# Reshaping a minibinder against an SCP domain

Our target was an SCP domain-containing protein from Asterozoa, the group that includes sea stars and brittle stars, and the sequence may cover just one domain. The site consisted mostly of loops, with small contributions from helix and strand.

The target sequence: MPEDSLIEEFKESCLDAHNRLRKDYGAPPLKWADDVATQASNWAQNLAEKGYKQHSENQLLGENIHITTLDEDISGEGLVDLWEKETEYYDFDNPRWQKGTERFTQMVWKSTTEIGIAKAKMLNAERYVVVINYRPPGNTNRPNDFKKNVLPKQ

The starting minibinder, 69 residues long: QEEDDLEELYRSENFRYFIRNAEDKLDRLKEKLLAAGISEEEAEKIVTKKFEKYMEEYAKAFKKAKKQQ

A model of the two together, with the target as the first chain:
């Protein structure tokens, strides 16, 4: 099915864009993990039926979610570029949680090693939901976690 | 002292969960405002003000729970 191949192309583009971004920010590449991807897929299907963005309750995984608009069919690379714009709100000289930066800091979180990406068509809309899960989760609050895991651009 | 309080708040074990839930609620609010014809700029102002209120409520609850330990 052409739609299925476009979704697989989205996943590949998004993973590749993550790893290009992570190289820029001094983090090792992420590896695809099938069980993490299954969690992302299950949640994306749930959200596709609900029709709105809602985070899962799985605290053992990092999670970024995006719902497309009717007038924007964003690519995997485009989504990563969109979330990188959150660097406008992130003060690298004061590394800590900072409002509006959570998608960016998770994408580049140095100690996160695994990723799974899912994209599902919303049942009652001309929109898609994208769920990305990460393991171990980023954005954690141990002392110096942000300093160690969110490096300035190299 | 205020800086120490912020760091302790961010370290609270429920902080990531609070942020996820707050953002989910505010994204839905923003979508409703835009659908009602509110401009992007004005919707963002409303959402930002609401987030600040959620954060204040969380901080008060955190301080209360800490005193009870």
């Amino acid at each position: 099915m052409p739609e299925d191949s476009l979704i697989e192309e989205f996943k590949e583009s998004c993973l590749d864009a993550h790893n290009r971004l992570r190289k820029d920010y001094g983090a090792p590449p992420l590896k695809w993990a099938d069980d993490v991807a299954t969690q992302a897929s299950n949640w994306a299907q749930n959200l596709a039926e609900k029709g709105y963005k809602q985070h899962s309750e799985n605290q053992l995984l990092g999670e970024n979610i995006h719902i497309t608009t009717l007038d924007e069919d964003i690519s995997g690379e485009g989504l990563v570029d969109l979330w990188e714009k959150e660097t406008e709100y992130y003060d690298f000289d004061n590394p800590r949680w900072q409002k509006g930066t959570e998608r960016f800091t998770q994408m580049v979180w140095k100690s996160t090693t695994e990723i799974g990406i899912a994209k599902a068509k919303m049942l009652n809309a001309e929109r898609y939901v994208v769920v990305i899960n990460y393991r171990p989760p980023g954005n954690t609050n141990r002392p110096n976690d942000f300093k160690k895991n969110v490096l300035p651009k190299q | 002292q205020e800086e120490d309080d912020l760091e302790e708040l961010y370290r609270s074990e429920n902080f990531r969960y609070f942020i996820r839930n707050a953002e989910d609620k505010l994204d839905r609010l923003k979508e409703k405002l835009l659908a009602a014809g509110i401009s992007e700029e004005e919707a963002e102002k409303i959402v930002t003000k609401k987030f600040e209120k959620y954060m204040e409520e969380y901080a008060k609850a955190f301080k209360k729970a800490k005193k009870q330990q």

Every structure and outcome here came from a model's prediction rather than from an experiment.

Picture the binder's second helix lying across the site. It met a polar stretch of the target from Y52 to L61 and passed the target's E102 and R103, while side chains from all three binder helices gathered around the target's W97. A script chose the swaps, and each candidate was compared with its parent, the best design up to then.

## E3Q and E23W

We began with the binder's E3, in helix 1, which had no steady contact, and E23, in helix 2, which formed a salt bridge with the target's R103 beside the like-charged E102. Note the prediction for E3Q with E23W: weaker affinity, so the parent stayed.

Q3 remained out of contact, while W23 lay against the target's K99 and hydrogen-bonded to E102. Those contacts may not have repaid the lost salt bridge and added bulk, though the two swaps were not separated.

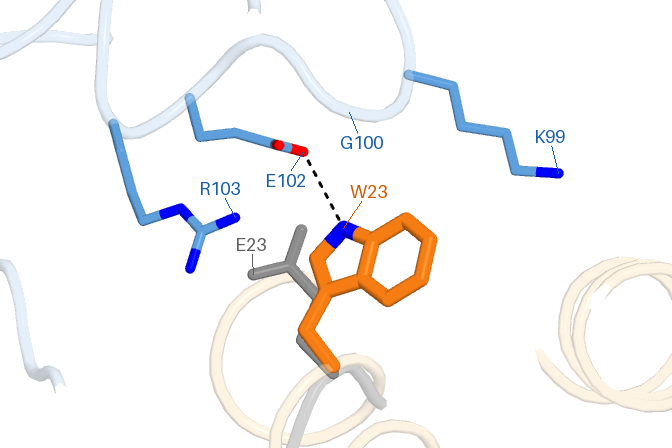
E23W is shown near the target's K99, E102 and R103, with the old side chain gray, the new one orange and target residues blue. These views use one predicted model apiece and draw its polar contacts as dashes; the description keeps to bonds found in a majority of the models.

## R20G and E31Q

In helix 2, the binder's R20 rested on the target's H55 and hydrogen-bonded to the L61 backbone, while E31 paired with the target's R127. With R20G and E31Q introduced, binding was expected to stay about the same, and the parent was kept.

G20 only grazed H55, and Q31 lost the pairing. The binder's D24 gained a hydrogen bond to H55, which perhaps compensated. Neither original contact looked indispensable.

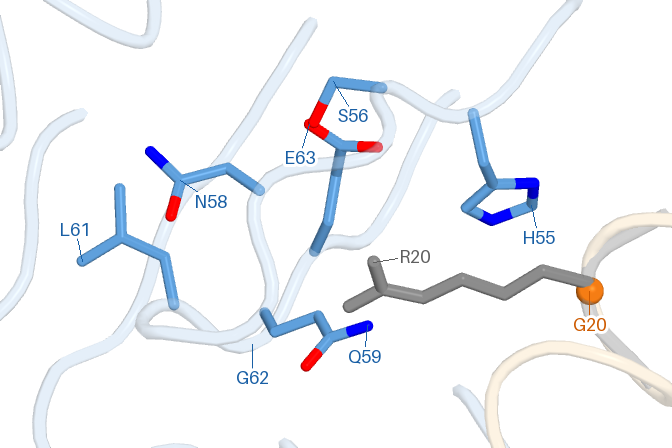
R20G is shown with the target's H55, N58, Q59 and L61.

## E3Q and Y10L

Next, E3Q, at a position still without a steady partner, joined Y10L. In helix 1, Y10 leaned on the target's W97, and its backbone hydrogen-bonded to N141. This candidate was predicted to bind equally well and was not adopted.

Neither new residue held a contact. However, the binder's S12 and F15 settled against the target's N141, and R16 against P137, so a shifted pose may have offset the loss.

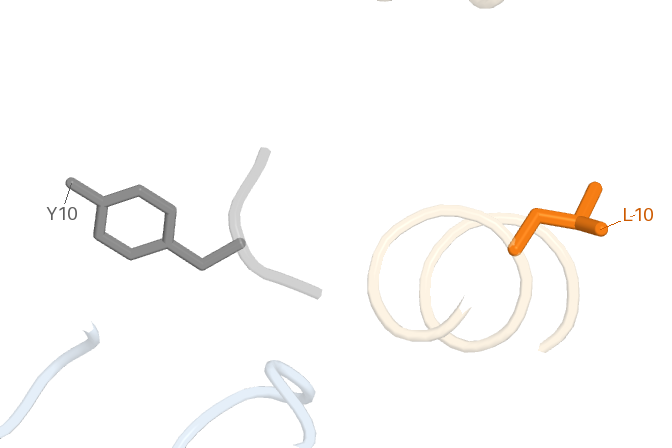
Y10L is shown with the old binder laid onto the new pose and no target residue close enough to draw.

## R11T and F51D

The binder's R11, in helix 1, brushed the target's N141 and P143, and F51, in helix 3, lay against K99. The R11T and F51D variant was thought just as able to bind, so the parent stood.

T11 skimmed the target's R142, and D51 made a salt bridge with K99. Elsewhere, the binder's F15 reached N141 and R20 bonded to the N58 backbone, but Y10 left W97. Gains and losses plausibly cancelled.

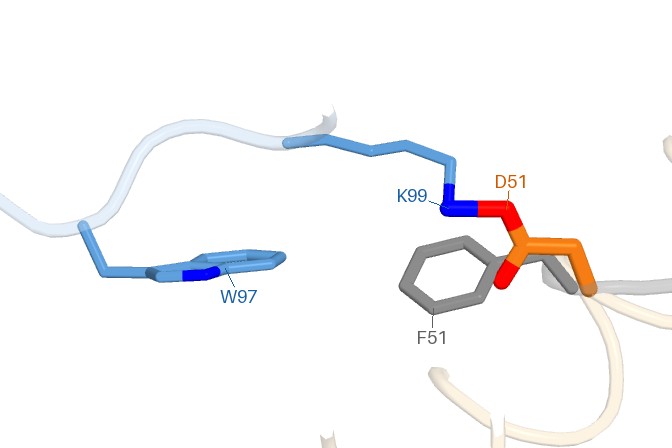
F51D is shown beside the target's W97 and K99.

## E23D and R28N

Back in helix 2, E23 sat between the target's attractive R103 and repulsive E102, and R28 rested on the target's Y52. The predicted effect of E23D with R28N was strongly positive, and this candidate became the parent.

D23 lost the salt bridge and stayed near E102, which hardly explains a gain. N28, though, nestled against the target's K53 and hydrogen-bonded to its backbone, while the binder's D24 gained a bond to H55. Shorter side chains may have let the helix sit more snugly, but the credit belonged to the pair.

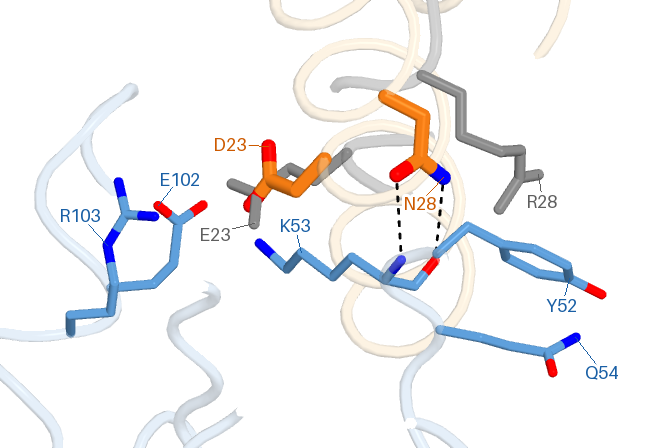
E23D and R28N are shown with the target's Y52, K53, Q54, E102 and R103.

## Y10S and I19N

Both of these binder positions touched the target's W97. Y10 also held its backbone bond to N141, and I19, in helix 2, also contacted E102. Y10S with I19N was flagged as probably looser than the parent and was dropped.

S10 scarcely reached W97 or N141. N19 still touched W97 and hydrogen-bonded to E102. A tryptophan ring offers a broad nonpolar face, and these small polar residues probably covered it less well.

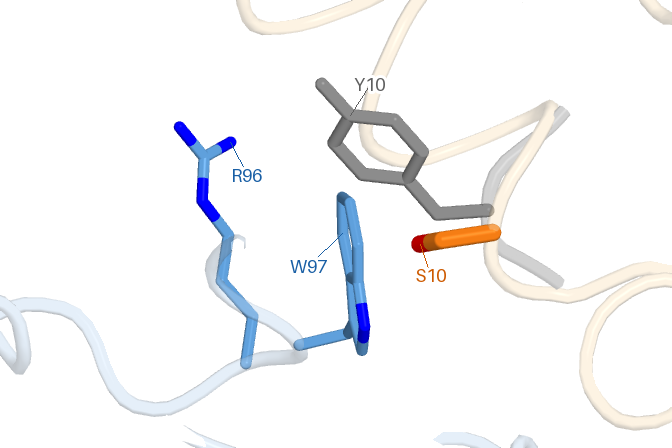
Y10S is shown near the target's R96 and W97.

## Y17F and D24N

In helix 2, Y17 lay on the target's Q59. D24 fitted against the target's K53, Q54 and H55, hydrogen-bonding to both the backbone and side chain of H55. For Y17F with D24N, the prediction was much weaker affinity, and we kept the parent.

F17 still met Q59. N24 kept the backbone bond but lost the H55 side-chain bond and the K53 contact. Farther away, the binder's E7 lost a salt bridge to R96, R11 left P143, and I19 left E102. I would suspect the missing negative charge beside K53 and H55, although Y17F may have contributed.

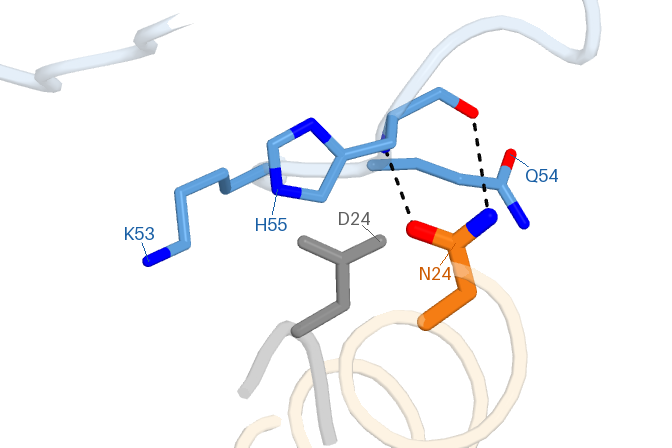
D24N is shown against the target's K53, Q54 and H55.

## D23Q and F51H

The binder's D23 sat close to the target's E102, and F51 now touched both W97 and K99. Once D23Q and F51H were introduced, binding was expected to weaken greatly, so neither was retained.

Q23 made only glancing contacts, and H51 kept K99 but lost W97. Removing a repulsion was evidently not enough. The longer side chain at 23, the reduced cover on W97, or both could have been responsible.

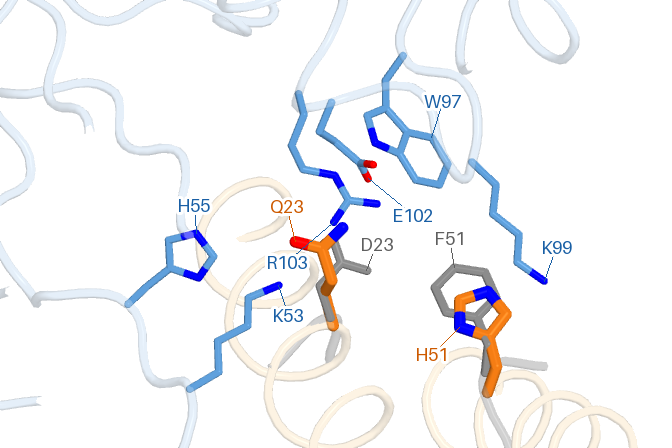
D23Q and F51H are shown among the target's K53, H55, W97, K99, E102 and R103.

## R11T

Here R11T came alone, in a parent whose R11 rested on the target's P143. With this swap, the binder was predicted to bind worse, and R11 stayed.

T11 touched N141 instead, and the binder's M55 came off W97. Threonine was perhaps too short to reach the proline. Its earlier neutral showing had involved a second swap and a parent whose R11 hardly touched P143.

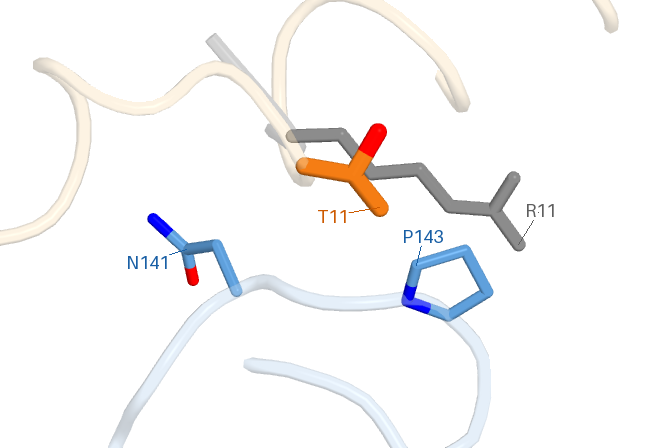
R11T is shown by the target's N141 and P143.

## N28E

The binder's N28 lay against the target's K53 and bonded to its backbone. The N28E variant was thought far less able to bind and was set aside.

E28 found no steady partner. The binder's D24 gained a salt bridge to K53 but lost its side-chain bond to H55, and R11 left P143. Asparagine can donate a hydrogen bond to a backbone carbonyl, whereas charged glutamate cannot, so a compact donor seemed to matter here.

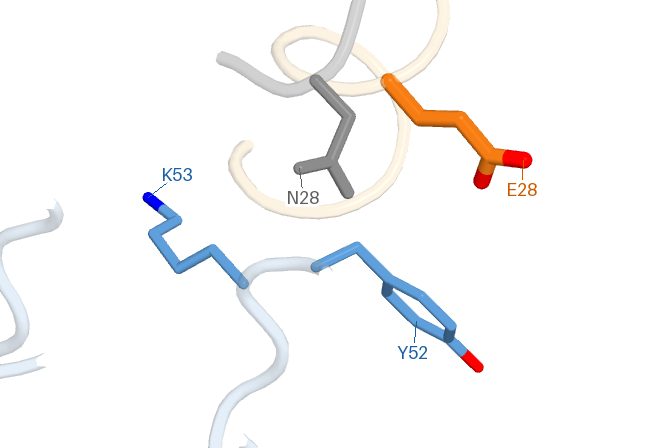
N28E is shown near the target's Y52 and K53.

## Y10I

We returned to the binder's Y10, with its W97 packing and backbone bond to N141. The computed effect of Y10I on binding was positive, giving us a new parent.

I10 kept both interactions, so the contacts alone did not explain the gain. Its branched shape may have fitted W97 more closely. Greasiness was probably not the whole story, since leucine had lost contact in an earlier background.

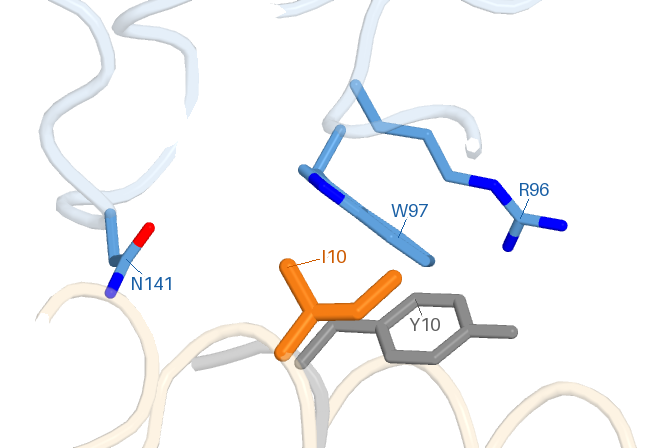
Y10I is shown with the target's R96, W97 and N141.

## F15I and I19R

In helix 2, F15 and I19 both pressed on the target's W97, with I19 also touching E102. F15I with I19R was flagged as probably much looser, and the parent remained.

I15 moved to N141, and R19 touched W97 without pairing with E102. The binder's I10 also left W97, while E3 and E7 lost their salt bridges to the target's R96. Disturbing the nonpolar cluster apparently dislodged helix 1 too.

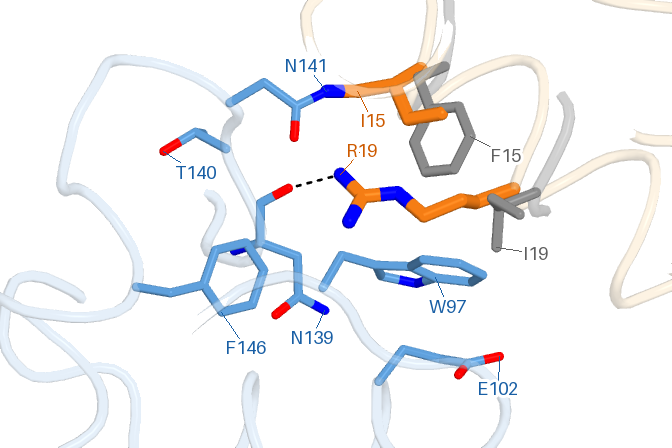
F15I and I19R are shown with target residues including W97, E102 and N141.

## L6F and R11H

In helix 1, L6 just brushed the target's R96, and R11 rested on P143. For L6F with R11H, the model pointed to improved affinity, and both were carried forward.

F6 packed against R96 and W97, and H11 preserved the P143 contact, though the binder's R16 left N139. The larger ring at 6 plausibly extended the cluster, while histidine offered proline a flat face. Neither swap was tested alone.

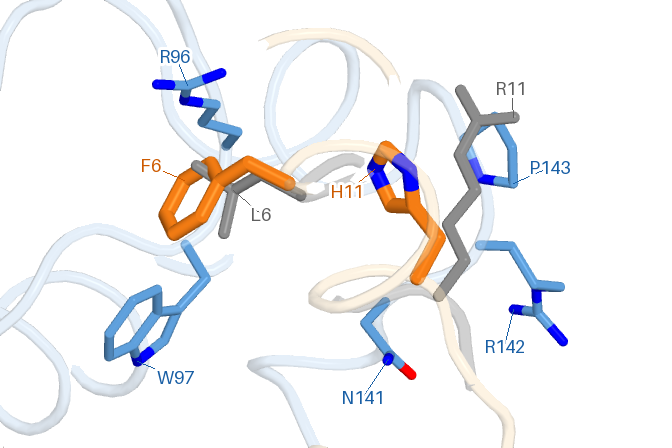
L6F and R11H are shown with the target's R96, W97, N141, R142 and P143.

## T48D and A61K

Neither T48 nor A61, in the binder's helix 3, had a steady target contact. With T48D and A61K introduced, binding was expected to stay about level, so we kept the parent.

K61 touched nothing steadily, while D48 formed a salt bridge with the target's K99. As with D51, that pairing brought no evident gain, perhaps because exposed charges are already well served by water.

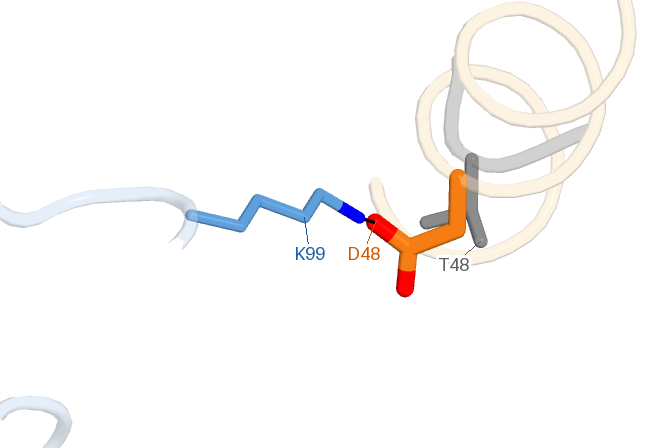
T48D is shown beside the target's K99.

## S12L and M55L

The binder's S12, in the loop after helix 1, hydrogen-bonded through its backbone to the target's N141, and M55, in helix 3, touched W97. With S12L and M55L made, predicted binding was worse, and both were discarded.

L12 kept the backbone bond, but L55 lost W97, and the binder's R16 lost its bonds to the L61 and G138 backbones. Leucine may have lacked methionine's reach, or the bulkier loop residue may have displaced helix 2.

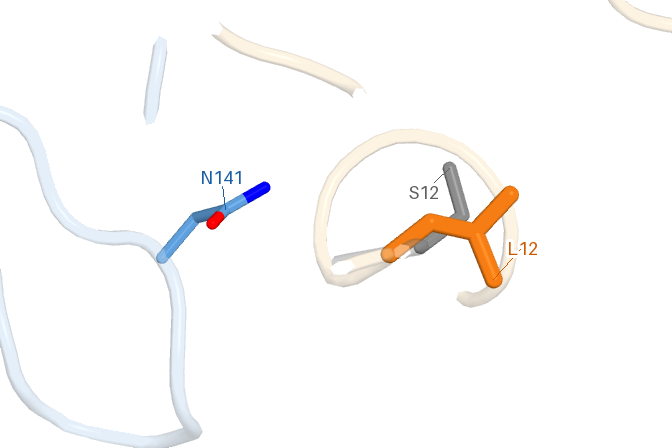
S12L is shown next to the target's N141.

## K50Q

The binder's K50, in helix 3, had no steady contact with the target. The K50Q variant was thought to bind about as well as the parent, which stayed in place.

Q50 made no contact either, as might be expected for a position outside the interface.

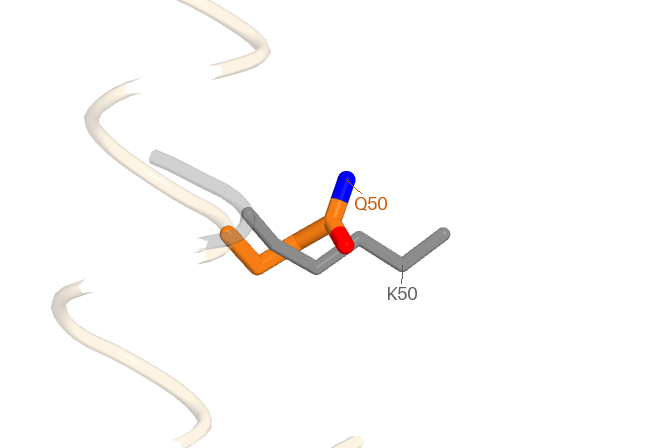
K50Q is shown with no target residue close enough to draw.

## The resulting design

The best design carried L6F, Y10I, R11H, E23D and R28N. It was predicted to bind far better than the start, with a confidently modelled interface.

Its sequence: QEEDDFEELIHSENFRYFIRNADDKLDNLKEKLLAAGISEEEAEKIVTKKFEKYMEEYAKAFKKAKKQQ

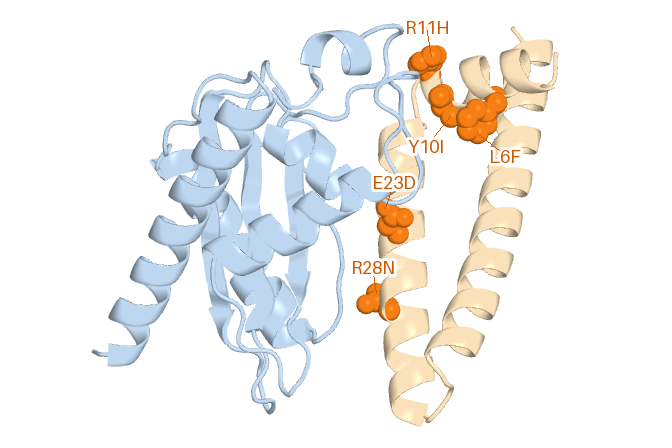
The whole final complex is shown with the target pale blue, the binder pale orange and side chains that differ from the start as orange spheres.

## What this target wants

First, the predictions favored nonpolar cover around the target's W97, supplied by the binder's F6, I10, F15, I19, F51 and M55. Beside it, acidic E3 and E7 paired with the target's R96, a residue able to reach P143 suited position 11, and the backbone at 10 and 12 bonded to N141.

Second, they favored short polar side chains along the target's K53 to H55: an acid at binder position 24 and asparagine at 28. Aspartate at 23 belonged to the best design despite the nearby E102, although its own contribution was never isolated.

The predictions argued against glutamate at 28 and threonine at 11 and, less directly because the swaps came paired, against long side chains at 23, neutralizing 24, or thinning the cover on W97. Extra salt bridges to K99 offered no clear benefit. What they favored most was a close fit around the tryptophan and well-placed hydrogen bonds along the target's loop.